Q: Which surface of the target does this nanobody cover? Here are the sequences.

Target, a PemK/MazF family toxin from a type II toxin-antitoxin system of Methanosarcinales: MTIYEQGDIVLVPFPFTDLTAVKKRPALVVSANWYNKRYRDVVLVAVTSRVPHILDELDYRITESDFKTGKLYKDSVVKLGKVFTIENSLIHRKVCGLRSQTMEEILDRLDGVYREHVV

Starting nanobody: QVQLVESGGGLVQAGGSLTLSCVASGRPISNYVVGWFRQAPGKEREFVAAINVSGDETNYADSVKGRFTISRDDAKNTVYLQMNSLKPEETAVYYCAAGTVLSVGALRSRAKYWGQGTQVTVSS

Predicted structure:
Amino acid sequence: MTIYEQGDIVLVPFPFTDLTAVKKRPALVVSANWYNKRYRDVVLVAVTSRVPHILDELDYRITESDFKTGKLYKDSVVKLGKVFTIENSLIHRKVCGLRSQTMEEILDRLDGVYREHVV
Amino acid sequence: QVQLVESGGGLVQAGGSLTLSCVASGRPISNYVVGWFRQAPGKEREFVAAINVSGDETNYADSVKGRFTISRDDAKNTVYLQMNSLKPEETAVYYCAAGTVLSVGALRSRAKYWGQGTQVTVSS
């Protein structure tokens, strides 16, 4: 069983209206490594090549300097509001990995989605 | 990782105007809430203005409201501070700052990246 790590961008099946074809889409592993080793599910955030003209606070643009290993072929955005889980056996493969500094920024922003900061 | 460089400071007479620029490199400025802070000699650094990621929310210190305007141009990787009707007490080093926070309010305490500053001197 392949163990995926926090910061991996992986291909996952994403059903479309045509039930005869299931397209694979990139997603970012955001669950911690201790979680990924212990449980069969991983927590993912959607990644899209549809880059909006103006980013909002839930969009994180990935640039070429953000990759530790590999890269994405197209300009991409991490959609911080589109969190989901899948069983790790459904992950097709790892495509690339983000640098730890990039993941730190993404996790800081994800904290703001879940934790109410009163200041 | 993201580097911020301020420019546009200088000497200006009281009542005059200046535009400060903050140019980002290394990372796109579009990922950040961005703000301006200033520090006068012998004083603590203070908040001036902030703008959120999308640009539709801004926040200003009470002392500059109505006179200063923050804006962003993400295509140029730049944030601006338009300063009008400048007062001598606004003489300070002005710093650009950025954070990975969700709101302009959070930038005051959670700014992570800082420029080296640009001097603004307002003569009476």

A: It covers a helix near the toxin's C-terminus, along with a neighbouring stretch of loop, strand and helix. The structures and binding effects described here are model predictions, so experiments might show something different. Residues are numbered sequentially along each chain, without an antibody numbering scheme. Each mutant is made from and compared with the template, meaning the best design so far.

Q: What does S109G do in the binder's CDR3?

A: It ranks about the same, so the template stays. Neither serine nor glycine makes lasting contact with the target here, which probably explains the indifference.

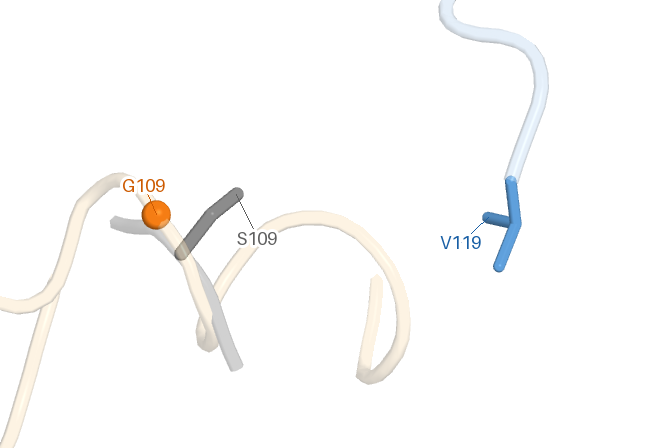
S109G is shown near target V119, with the old side chain gray, the new one orange and target residues blue, as in all the close-ups. Dashes in these pictures mark polar contacts in a single prediction; the text goes by what most predictions agree on, which may be fewer bonds.

Q: What about N31E, in CDR1?

A: That is expected to reduce affinity sharply. The asparagine rests against target Y60 and R61 and hydrogen-bonds to the R61 backbone, while its own backbone bonds to target R109. With glutamate, no reliable binding pose emerges. A longer, charged side chain without an amide donor probably fits this site poorly.

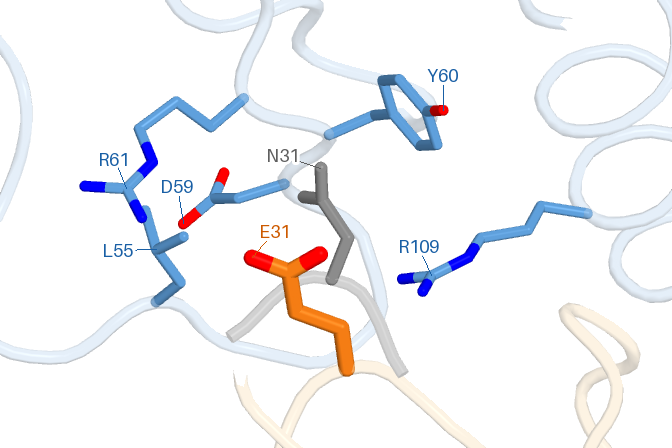
N31E is shown among target L55, D59, Y60, R61 and R109.

Q: How does S54D/V101I fare?

A: It ranks far worse. In the template, S54 of CDR2 lies against target D56, and V101 of CDR3 only grazes target R109. The mutant cannot be placed with confidence. Repulsion between the new aspartate and target D56 is plausible, but the bulkier isoleucine could also be responsible.

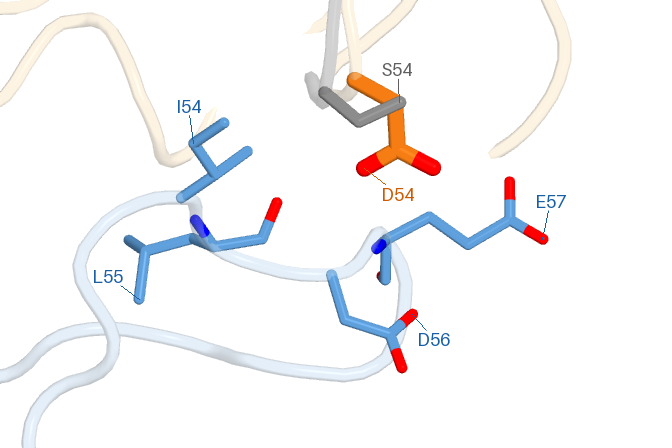
S54D appears beside target I54, L55, D56 and E57.

Q: And N31I?

A: This too ranks far worse, with no dependable pose. Isoleucine is close to asparagine in size, but its branched, nonpolar side chain cannot hydrogen-bond to the backbone of target R61. Taken with N31E, this suggests that the site depends on asparagine's particular shape and polarity.

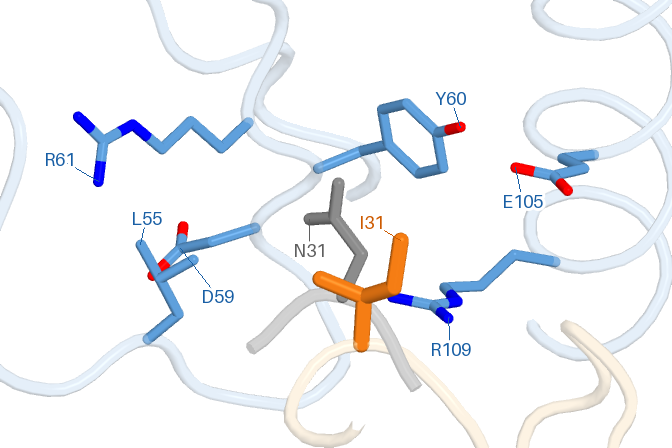
N31I is drawn with target L55, D59, Y60, R61, E105 and R109.

Q: What happens with R27N/T100E?

A: Predicted affinity falls steeply. Binder R27, in CDR1, forms salt bridges with target D66 and E105 and a hydrogen bond with Y60. Binder T100, in CDR3, touches target E105 and hydrogen-bonds to D108. The edits remove a positive charge and add a negative one beside these acids, which may be why the mutant's placement is uncertain. Their effects cannot be separated.

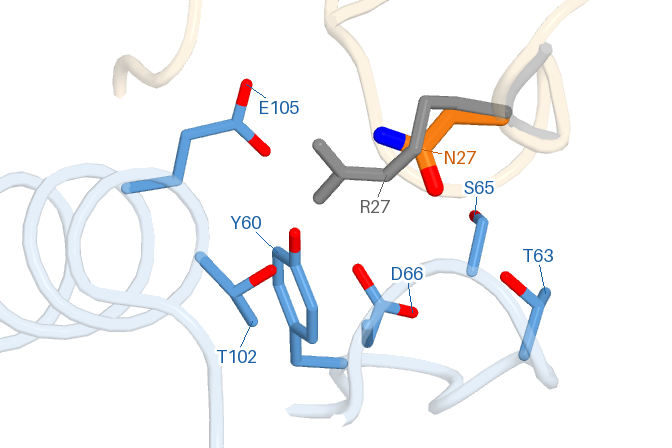
R27N, laid onto the earlier design's pose, is shown with target Y60, T63, S65, D66, T102 and E105.

Q: Where does Y32F/L102G land?

A: It ranks worse, and its pose is unreliable. Binder Y32, in CDR1, leans on target E105 and hydrogen-bonds to it, while L102, in CDR3, fits against target E57, R109, G112 and V113. Phenylalanine lacks the bonding hydroxyl and glycine has no side chain to pack, so either loss could matter.

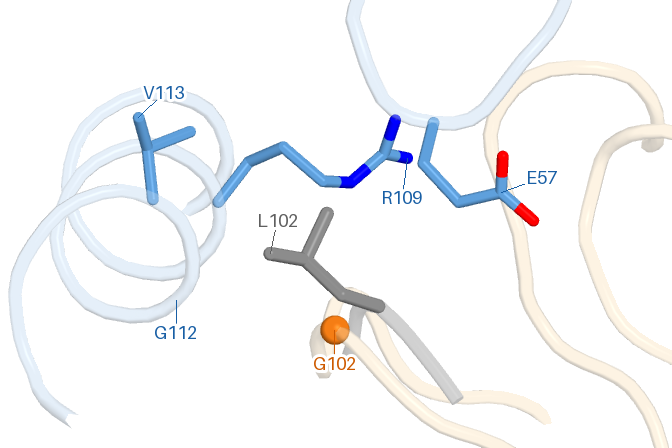
L102G is shown facing target E57, R109, G112 and V113.

Q: What about T100L/L102V?

A: This pair is expected to enhance affinity greatly, and it becomes the template. Binder L100 gives up threonine's hydrogen bond to target D108, but lies against Y60, E105 and D108 and makes a backbone hydrogen bond to R109. The smaller V102 keeps contact with target E57 and G112 while losing R109 and V113. Leucine may be covering the ring and the carbon portions of the charged side chains, though this mutant alone cannot assign the credit.

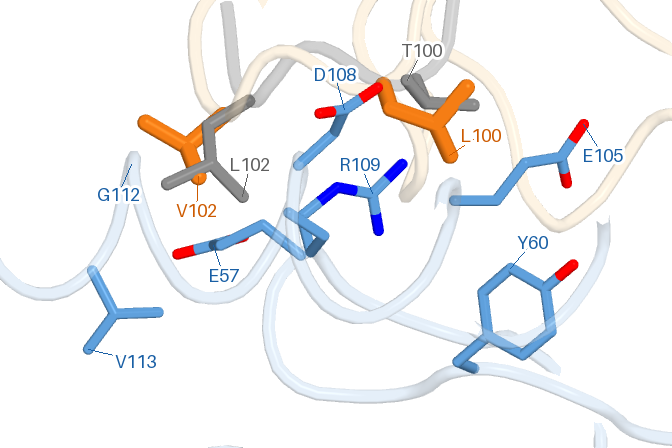
T100L/L102V is drawn with target E57, Y60, E105, D108, R109, G112 and V113.

Q: How does V53G, in CDR2, compare with that template?

A: It ranks far worse. Valine sits against target L55, D56 and E57, whereas glycine just brushes L55. The losses reach CDR3: binder L100 leaves target Y60, and both L100 and V101 lose their backbone bonds to target R109. The valine thus seems to help seat the neighbouring loop.

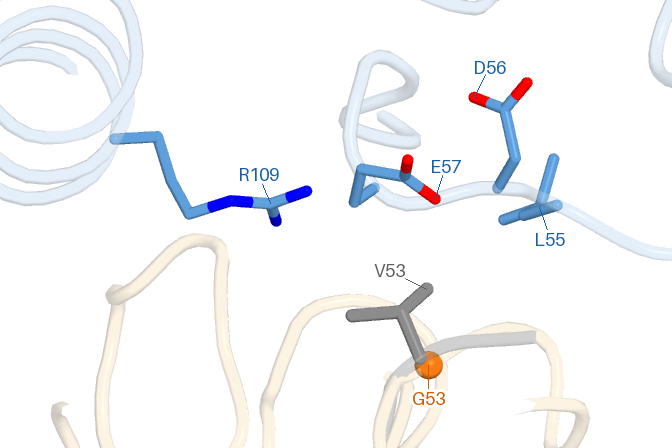
V53G appears with target L55, D56, E57 and R109.

Q: What does V101G do?

A: A large drop in affinity is predicted, and no convincing pose remains. Binder V101 hydrogen-bonds to target R109 through its backbone, which glycine could also do, so the contacts do not explain the result. Glycine's flexibility may unsettle CDR3.

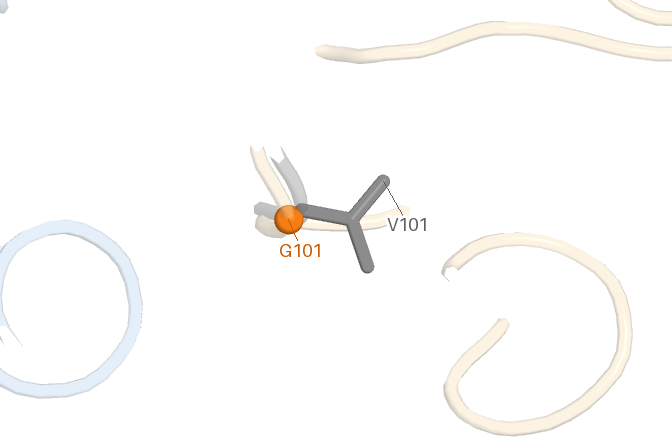
V101G is shown with no target residue close enough to be drawn.

Q: And S30I/V102N?

A: The mutant ranks far worse despite new contacts. In CDR1, I30 keeps serine's contact with target L55 and adds R61. In CDR3, N102 leaves target E57, still touches G112, and hydrogen-bonds to R109 and the G112 backbone. However, binder L100 loses target Y60, and the backbone bonds from L100 and V101 to target R109 disappear. Asparagine may draw that arginine away from the loop's backbone, although neither edit is tested alone.

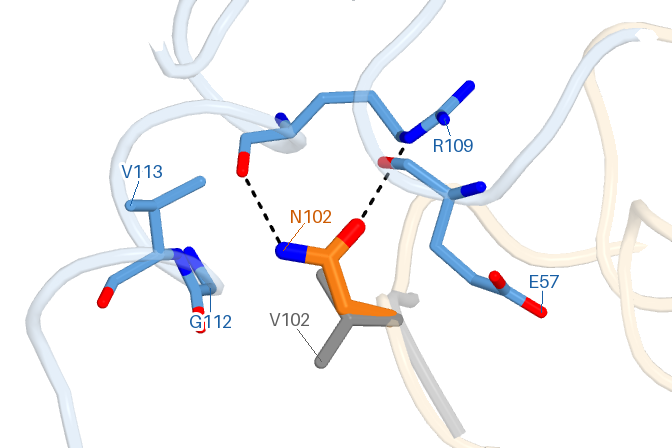
V102N is shown beside target E57, R109, G112 and V113.

Q: What comes of S30F/N31F?

A: It is expected to reduce affinity greatly, and the binding arrangement becomes uncertain. Large rings replace binder S30, against target L55, and N31, against target Y60 and R61. Crowding is possible, and losing the asparagine's bond to the R61 backbone may be enough, judging by the other edits at that position.

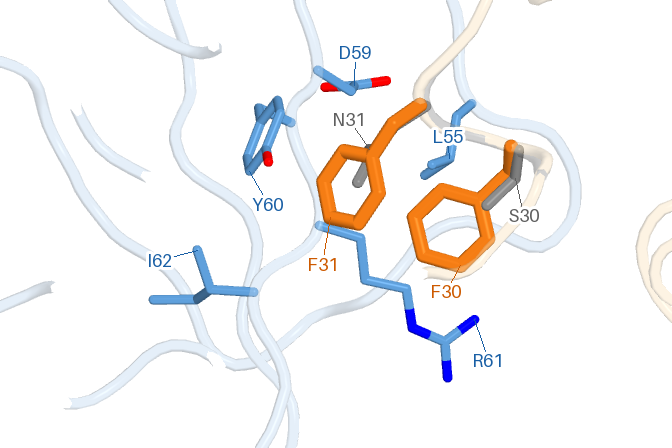
S30F/N31F, overlaid on the earlier design's pose, appears with target L55, D59, Y60, R61 and I62.

Q: How about R27K?

A: It ranks better and is carried forward. In the template, binder R27 forms salt bridges with target D66 and E105 and now hydrogen-bonds to T102. Lysine keeps both bridges and bonds to target Y60 instead. The charge is unchanged, so the gain may come from how its compact tip fits between the acids and the tyrosine.

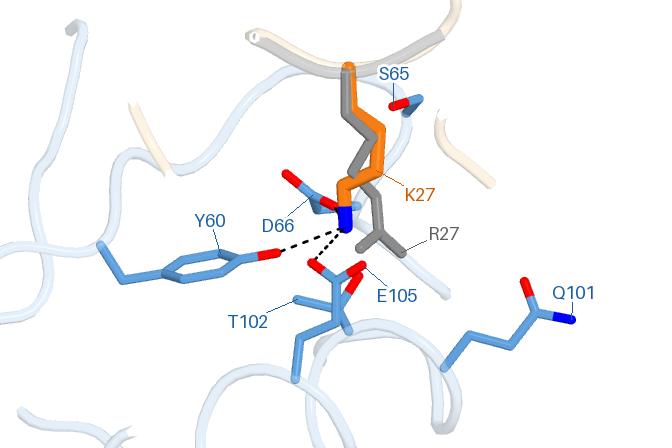
R27K is drawn among target Y60, S65, D66, Q101, T102 and E105.

Q: What is the outcome for Y32V/L100D?

A: It ranks far worse, without a trustworthy pose. Valine cannot reproduce the hydrogen bond from binder Y32 to target E105. Aspartate puts a negative charge where binder L100 meets target Y60, E105 and D108. Repulsion would fit the earlier mutant containing T100E, but both acidic edits come with a second change.

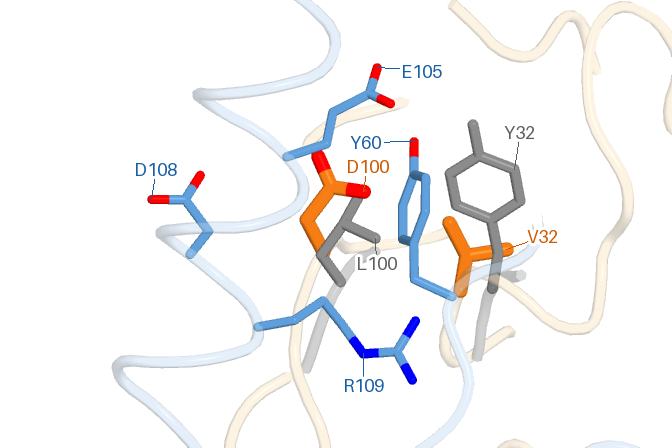
Y32V/L100D is shown with target Y60, E105, D108 and R109.

Q: And V33W, in CDR1?

A: Expected affinity drops substantially. Valine makes only glancing contact with target R109, and tryptophan finds no steady partner. Meanwhile, binder V101 loses its backbone bond to target R109, and binder Y113 no longer rests against target E105. The large ring may act indirectly by displacing CDR3.

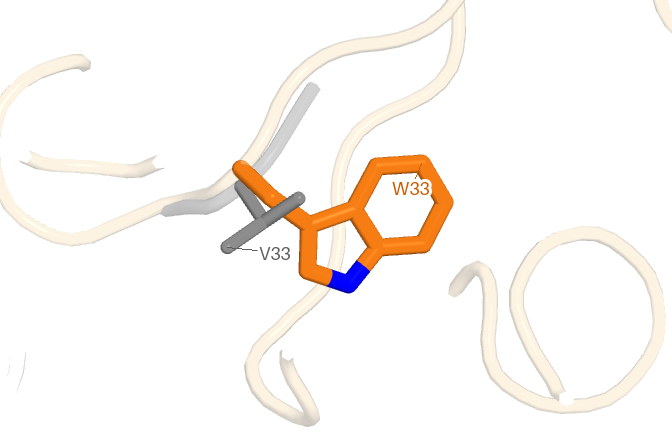
V33W appears without target residues, as none is near enough to draw.

Q: What does G105R/A106L do in CDR3?

A: It is expected to enhance affinity, and both edits join the template. Neither original residue has a stable target contact, but R105 now reaches target V119 and L106 meets target H117. Binder R110 also settles against H117 while losing its salt bridge to target D111, and binder L100 loses contact with target Y60. Covering the target's C-terminal tail with longer side chains apparently outweighs those losses, though each edit's share is unknown.

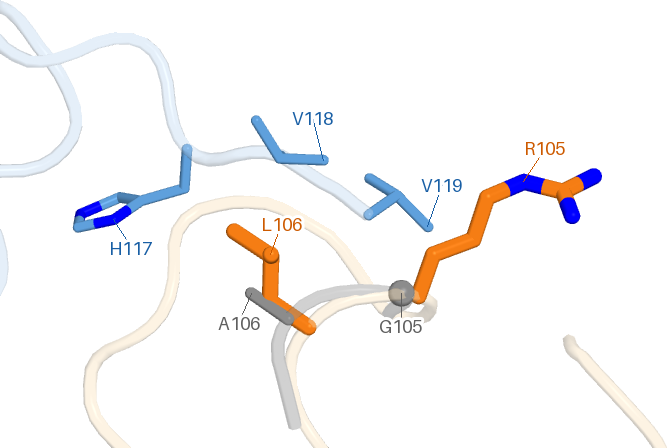
G105R/A106L is shown alongside target H117, V118 and V119.

Q: What about L100T, restoring the starting residue?

A: It ranks worse, so leucine stays. Binder L100 lies against target E105, D108 and R109. Threonine keeps the backbone bond to R109 and regains a hydrogen bond to D108, but packs only against E105. Elsewhere, binder V102 gains contact with target R109, and binder R110 stops packing against target H117. This single edit supports a contribution from leucine itself, whose broader packing seems worth more than threonine's polar bond.

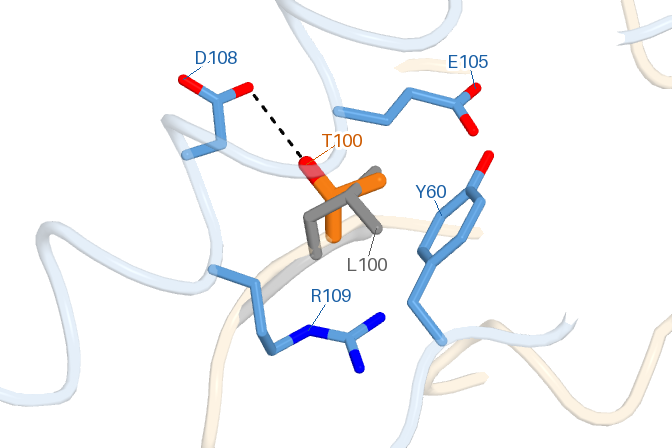
L100T is drawn with target Y60, E105, D108 and R109.

Q: Which design is best overall?

A: The one carrying R27K/T100L/L102V/G105R/A106L, which ranks far better than the start and has a confidently predicted interface.

Its sequence is: QVQLVESGGGLVQAGGSLTLSCVASGKPISNYVVGWFRQAPGKEREFVAAINVSGDETNYADSVKGRFTISRDDAKNTVYLQMNSLKPEETAVYYCAAGLVVSVRLLRSRAKYWGQGTQVTVSS

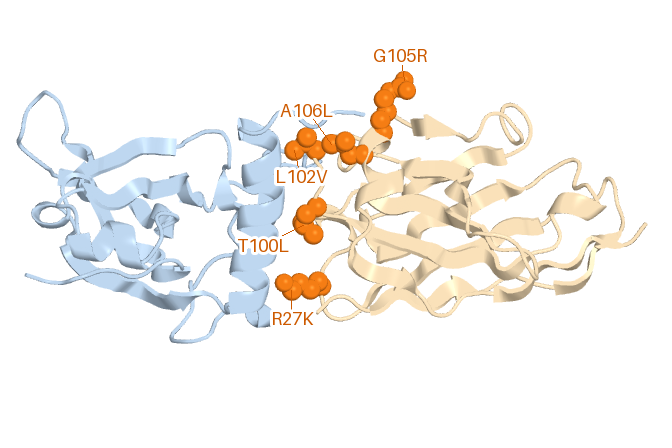
The whole final complex is shown with the target pale blue, the binder pale orange and side chains that differ from the start as orange spheres.

Q: What does this target want from a binder?

A: In CDR1, the predictions favor a positive charge at 27 facing target D66 and E105, with lysine ahead of arginine, and asparagine at 31 to bond with the target R61 backbone. Tyrosine at 32, bonded to target E105, looks worth keeping, though it is never changed alone. In CDR2, they favor valine at 53 against the target's L55 to E57 loop.

In CDR3, they favor leucine at 100 along the target helix, with the backbone of 100 and 101 bonded to target R109. A compact hydrophobic residue suits 102, and arginine and leucine together at 105 and 106 extend the interface onto the target's tail. Binder K112 and Y113 meet target D108 and E105 respectively, but are untested.

The predictions argue against adding acids near this acidic surface, glycine at 53 or 101, and tryptophan at 33. Extra hydrogen bonds or contacts appear to be a poor trade when they cost the leucine's packing or the backbone bonds to target R109.